# Shaping a minibinder for a YdeI/OmpD-associated protein

The target is a bacterial protein of the YdeI/OmpD-associated family, or possibly one domain of it. Its binding site combines a positively charged loop near the N-terminus, a helical surface with aromatic side chains, and a methionine-bearing loop near the C-terminus.

Target sequence: MAPTSPRRKRPRYPMPTFIEDALVETKLMAVYKSRPPYQQNDFTGWIARAKREDTRQSRLTQMLNELERGDTYMKMAWRRKSQ

Starting minibinder, 68 residues: QSRRLRRLYRRILRLARELYVDDYPDMFSDFTHVGDNGIIDFFEYLMEFGEADDELKEAIREYLRLLQ

Modelled complex:
Amino acid sequence: MAPTSPRRKRPRYPMPTFIEDALVETKLMAVYKSRPPYQQNDFTGWIARAKREDTRQSRLTQMLNELERGDTYMKMAWRRKSQ
Amino acid sequence: QSRRLRRLYRRILRLARELYVDDYPDMFSDFTHVGDNGIIDFFEYLMEFGEADDELKEAIREYLRLLQ
Repeated sequence: MAPTSPRRKRPRYPMPTFIEDALVETKLMAVYKSRPPYQQNDFTGWIARAKREDTRQSRLTQMLNELERGDTYMKMAWRRKSQ
Repeated sequence: QSRRLRRLYRRILRLARELYVDDYPDMFSDFTHVGDNGIIDFFEYLMEFGEADDELKEAIREYLRLLQ
């Protein structure tokens, strides 16, 4: 019997406290949670994987800016689907 | 050359579906439904932000090389 998965699927990244605090302070938590789940996971994992503090802060700032703009994701064009 | 591109394209999508599972439909549709270069943007996203494994990265690199 093959293991549970033949290939390891991408992990879910818990939100670190510093990202949670930033989203609360900027009042962007609701916007963040409105993004597709893959984008939420991308942001938290990407920010948390930064090894240098200045890189981590730069990535956090980029996420907050993109959430505020609403039409980009990782510097690429993105549009929320109509529902 | 176009047959090789089509085979690589199908292989990339299969590897991505296997890796991202439940997230894949939203990922695929978000990139391919927005922007004129959608599939290329999707492949670049997988390389840079999607945490693609080595097999997926290798297939994407070859696909992009052949487009040049």

All structures and outcomes here come from computed predictions, not measurements. Each round applies one or two swaps to the baseline, the best binder so far.

## The basic loop and the central surface

Problem: Is the pair L15W and D30M worth making?

Solution: Probably not; binding is predicted to fall. Binder Leu15, in helix 1, rests against target Arg7 and makes a backbone hydrogen bond to it. Binder Asp30, in helix 2, hydrogen-bonds to target Tyr38 and Trp78 and pairs with Lys81. Methionine cannot replace those polar links, and tryptophan may be too bulky, but the variant has no reliable pose to tell us more.

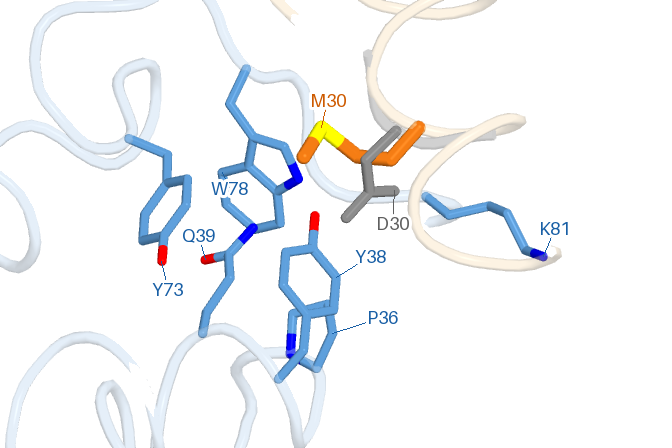
D30M, old side chain in gray and new in orange, with target Pro36, Tyr38, Gln39, Tyr73, Trp78 and Lys81 in blue. Each close-up shows one of several predicted models, with close polar atoms joined by dashes; a bond that most other predictions lack is treated as absent in the text.

Problem: After L19F and D41I, does binding go down?

Solution: No, predicted binding goes up instead, and both swaps join the baseline. Binder Phe19, in helix 1, keeps the backbone-to-backbone hydrogen bond with target Arg10 and adds packing against Arg8, Lys9 and Arg10. A broad ring plausibly suits their long carbon stems. Binder position 41, in helix 3, only grazes target Met76 before and after, though it may share the credit.

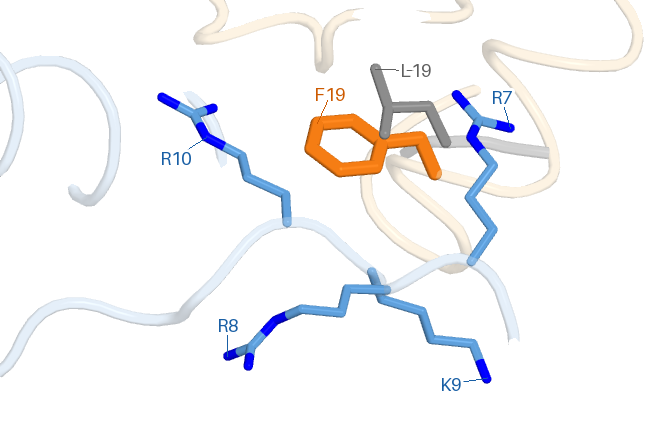
L19F with target Arg7, Arg8, Lys9 and Arg10.

Problem: In which direction do L13D and F31I push binding?

Solution: Upward, in the prediction, so both are kept. In helix 2, binder Phe31 touches target Tyr38, Tyr73 and Met76. Ile31 retains only Met76, which binder Val34 now also reaches. The smaller side chain may let the surfaces settle together, but its effect cannot be separated from that of the helix 1 swap, although binder position 13 has no lasting target contact either way.

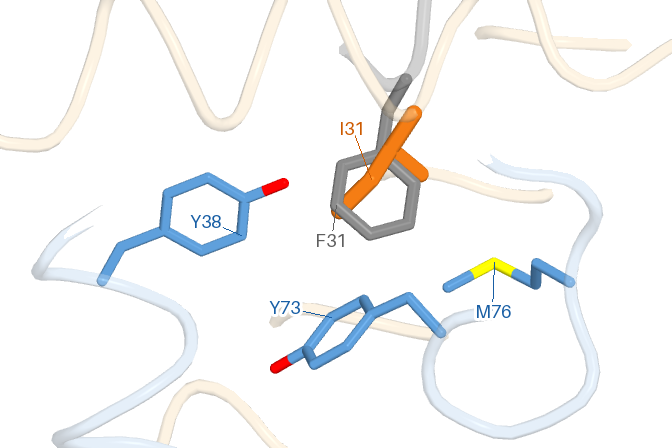
F31I with target Tyr38, Tyr73 and Met76.

Problem: Would V34Y and Y45L disrupt binding?

Solution: Yes, severe disruption is predicted, and no dependable pose emerges. In the baseline, Tyr45 of helix 3 lies against target Tyr38 and Asp42 and hydrogen-bonds to the latter, which a leucine side chain cannot do. Replacing Val34 with tyrosine in the binder's loop might also crowd target Met76.

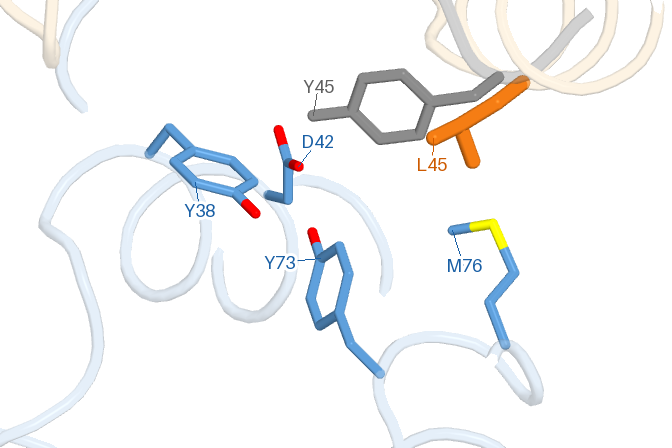
Y45L laid onto the earlier pose, with target Tyr38, Asp42, Tyr73 and Met76.

## Helix 1 and target Arg7

Problem: True or false: the E18V variant binds less tightly than the baseline.

Solution: True; it is predicted to bind far less tightly. Binder Glu18 forms a salt bridge with target Arg7, and valine has neither the charge nor the reach for it. Losing that bridge is a likely cause, though the variant cannot be placed with confidence.

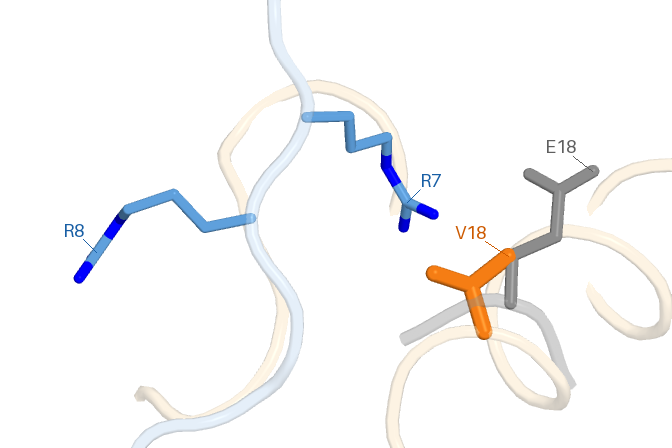
E18V laid onto the earlier pose, with target Arg7 and Arg8.

Problem: What does L15Y do to affinity?

Solution: It lowers predicted affinity sharply and leaves the pose uncertain. This swap tests binder Leu15 alone. Its packing and backbone hydrogen bond with target Arg7 may depend on a fit too snug for an aromatic ring.

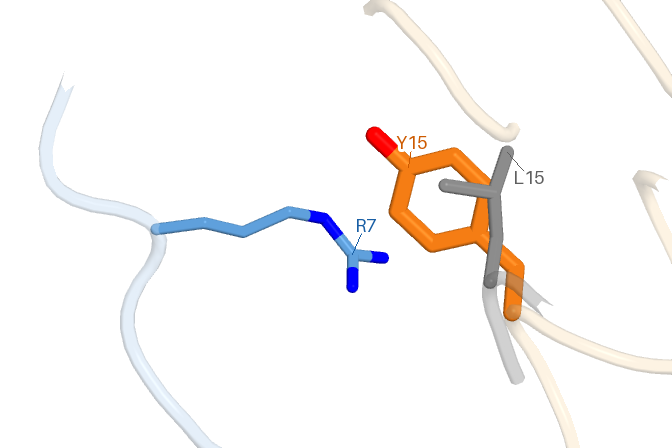
L15Y laid onto the earlier pose, with target Arg7.

## The contact faces of helices 1 and 3

Problem: Is F49Y worth a try?

Solution: Not for binding; little change is expected, and the baseline stands. Either ring at this helix 3 position nestles against target Trp46 and Met74. The added hydroxyl gains no contact, and a backbone hydrogen bond to target Arg10 drops out at no evident cost.

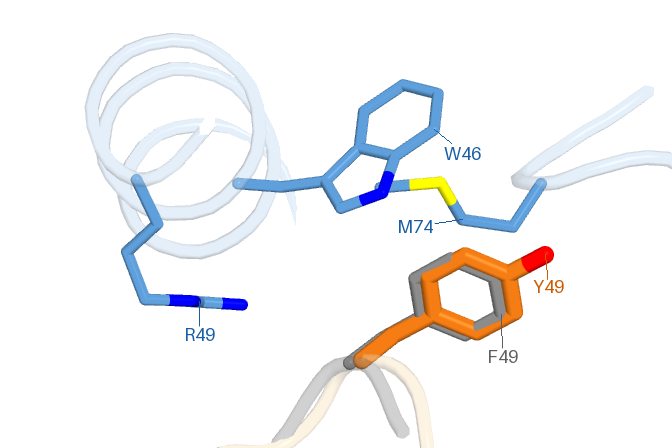
F49Y with target Trp46, Arg49 and Met74.

Problem: Does binding go down after V21I and Y45A?

Solution: Yes, predicted binding drops steeply, with no trustworthy pose. Alanine removes binder Tyr45's ring and its hydrogen bond to target Asp42, while isoleucine enlarges a loop residue resting on target Lys9. Both rounds that remove Tyr45 fare badly, which suggests it matters, although neither isolates it.

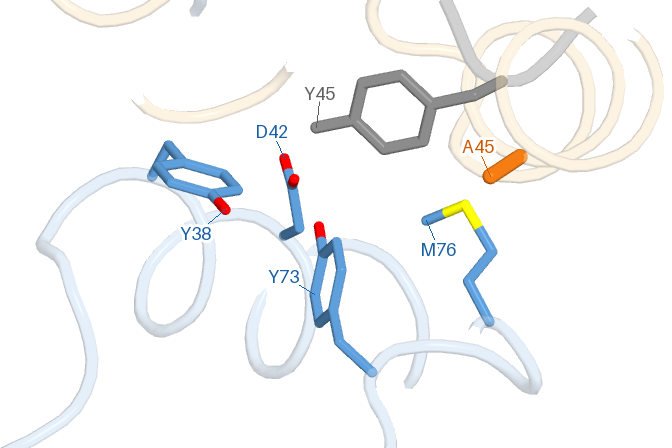
Y45A with target Tyr38, Asp42, Tyr73 and Met76.

Problem: Which way do L15R and F19V push binding?

Solution: Far downward, according to the model, which settles on no clear pose. Arginine at binder position 15 would bring a like charge beside target Arg7. Valine is probably too small to cover target Arg7 through Lys9 and Arg10 as binder Phe19 now does.

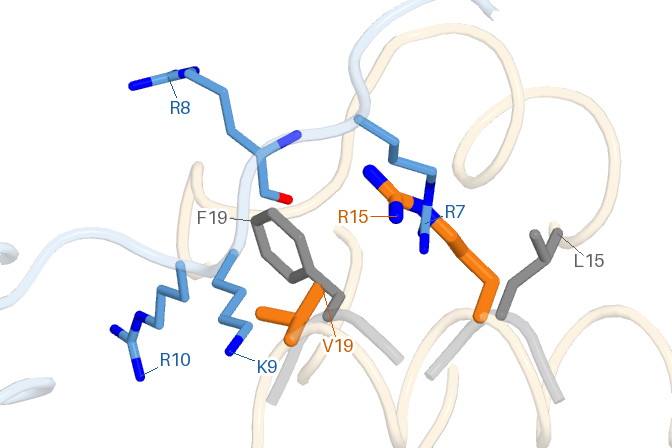
F19V and L15R laid onto the earlier pose, with target Arg7, Arg8, Lys9 and Arg10.

Problem: Would E48W and E51D disrupt binding?

Solution: No, predicted binding looks about the same, and neither swap is kept. Binder position 48, in helix 3, only brushes target Arg49 with either side chain. In the following loop, the shorter Asp51 loses the salt bridge to target Arg10 and the packing on Tyr13. It still hydrogen-bonds to Tyr13 and pairs with Arg49, which appears sufficient.

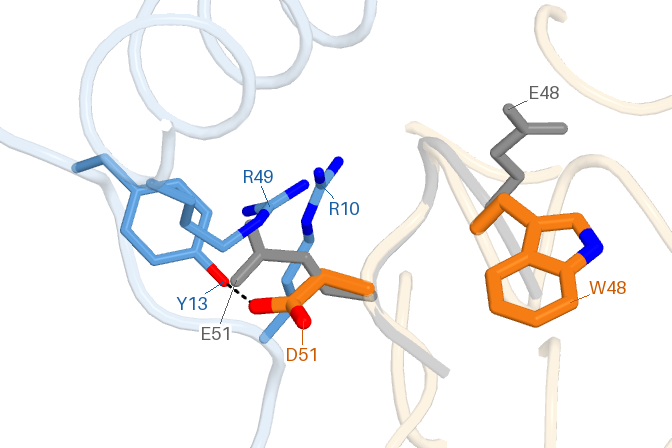
E51D and E48W with target Arg10, Tyr13 and Arg49.

Problem: True or false: with F19Q and G50Y, the binder holds less tightly than the baseline.

Solution: True; modelled binding is much weaker. The pose shifts, and binder Gln19 merely skims target Arg7, while Tyr50 in helix 3 loses glycine's backbone hydrogen bond to target Arg10. Binder Leu15 and Glu18 also let go of Arg7. Binder Val21, Asp22 and Asp23 pick up target Arg7, Lys9 and Arg10 respectively, but these new contacts evidently do not compensate.

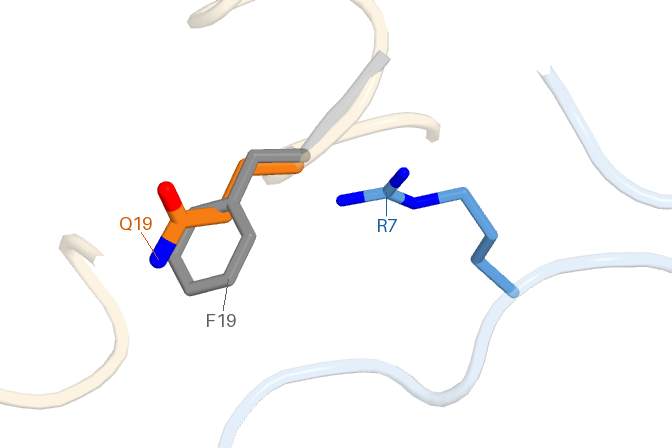
F19Q with target Arg7, the old binder laid onto the new pose.

Problem: What does F49M do to affinity?

Solution: It raises predicted affinity, and Met49 enters the baseline. It keeps the packing on target Trp46 and Met74 and the backbone hydrogen bond to Arg10, and now reaches Asp42 too. Elsewhere, binder Asp26 regains a salt bridge with target Lys81. A flexible chain may follow this surface better than the rigid ring of phenylalanine or tyrosine.

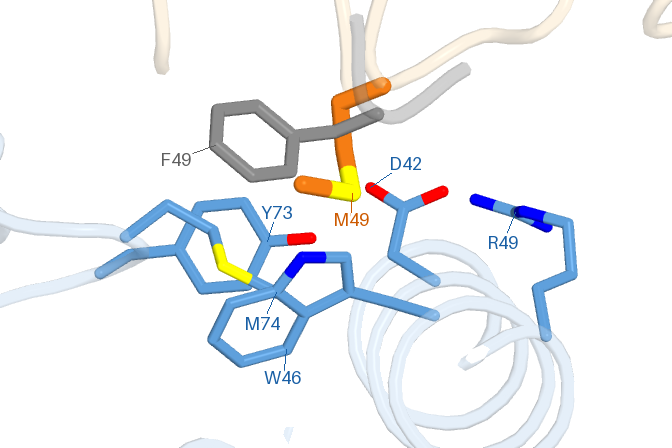
F49M with target Asp42, Trp46, Arg49, Tyr73 and Met74.

Problem: Are L15R and V21E worth it?

Solution: Probably not; weaker binding is expected. Binder Glu21 still leans on target Lys9 and adds a salt bridge to it. However, binder Arg15 finds no stable partner, and binder Phe19 and Asp53 both lose target Arg7. Charge repulsion around Arg7 may outweigh the new bridge.

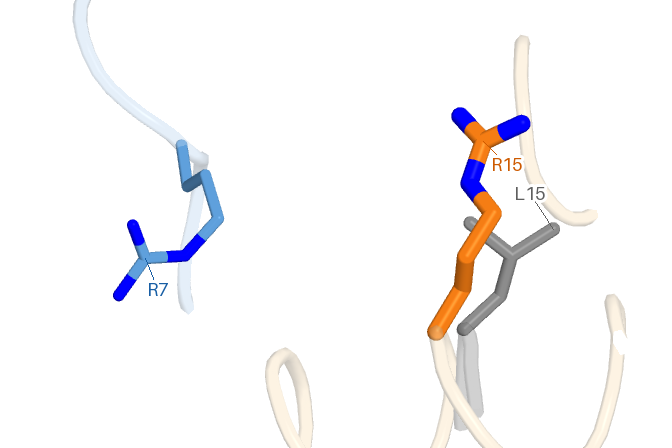
L15R with target Arg7.

Problem: After L15R and M49F, does binding go down?

Solution: Yes, a large fall is predicted, with no convincing pose. Restoring phenylalanine undoes the favorable swap beside target Trp46, and binder Arg15 again risks repelling target Arg7. Both probably contribute.

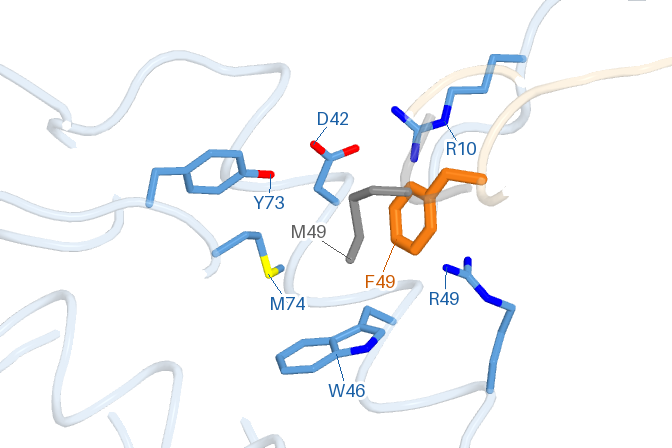
M49F laid onto the earlier pose, with target Arg10, Asp42, Trp46, Arg49, Tyr73 and Met74.

## Around the edges of the interface

Problem: In which direction does Y24W push binding?

Solution: Steeply downward, in the prediction. Neither residue at this helix 2 position holds a steady contact with the target, so contacts do not explain the result. The larger ring might disturb the binder's own packing.

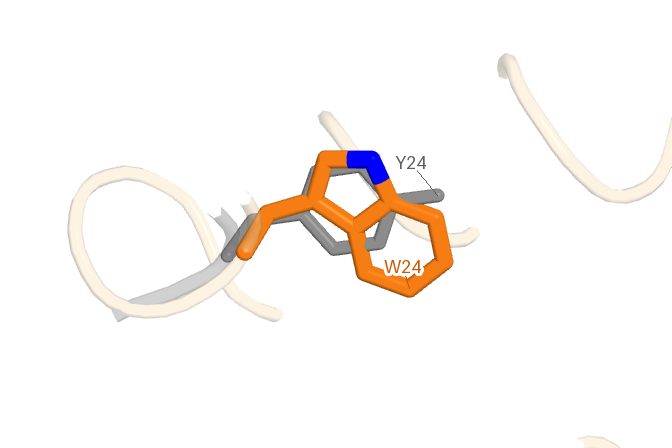
Y24W, with no target residue close enough to be drawn.

Problem: Would Y20F and L56I disrupt binding?

Solution: Yes, computed binding suffers greatly. Binder Phe20, in helix 1, still rests on target Arg10, while Ile56, in helix 4, loses leucine's faint touch on target Arg7. Binder Leu15 and Phe19 lose their hold on Arg7 as well. Either of these conservative swaps could be disturbing how that arginine sits.

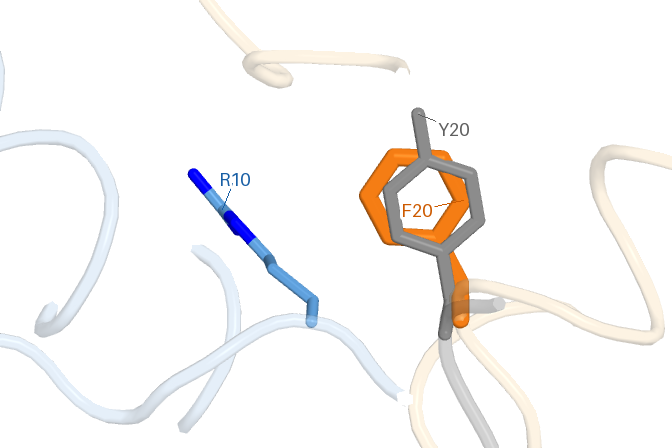
Y20F with target Arg10.

## The whole interface

The best design carries L13D, L19F, F31I, D41I and F49M. It is predicted to bind far better than the start, and its interface is modelled with confidence.

Final sequence: QSRRLRRLYRRIDRLAREFYVDDYPDMFSDITHVGDNGIIIFFEYLMEMGEADDELKEAIREYLRLLQ

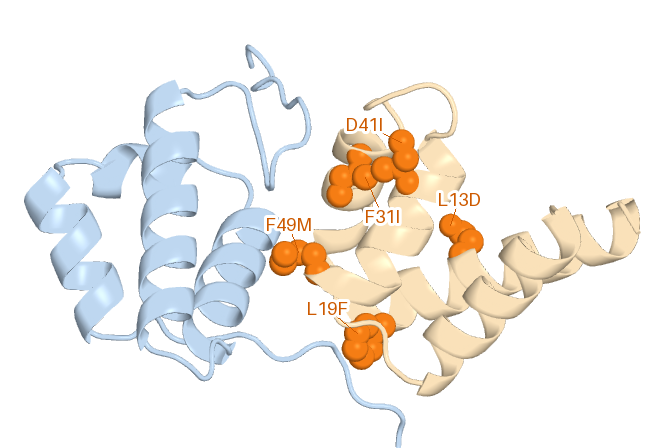
The final complex, target in pale blue and binder in pale orange, with side chains that differ from the start as orange spheres.

The predictions favor a binder that meets the target's basic loop with both packing and negative charge. That means leucine at binder position 15, a phenylalanine ring at 19, and Glu18, Asp53 and Glu55 around target Arg7. Either acidic side chain appears to serve at binder position 51, facing target Tyr13 and Arg49.

Across the rest of the site, they favor flexible Met49 against target Trp46 and Met74, and compact, hydrophobic Ile31 and Val34 against target Met76. Hydrogen bonds from binder Asp30 to target Tyr38 and Trp78, and from binder Tyr45 to target Asp42, look worth preserving.

On the binder, the predictions argue against an aromatic or positive residue at 15, losing the acid at 18, or tryptophan at 24. Paired swaps also suggest keeping the rings at 19 and 45 and leaving Tyr20, Gly50 and Leu56 alone.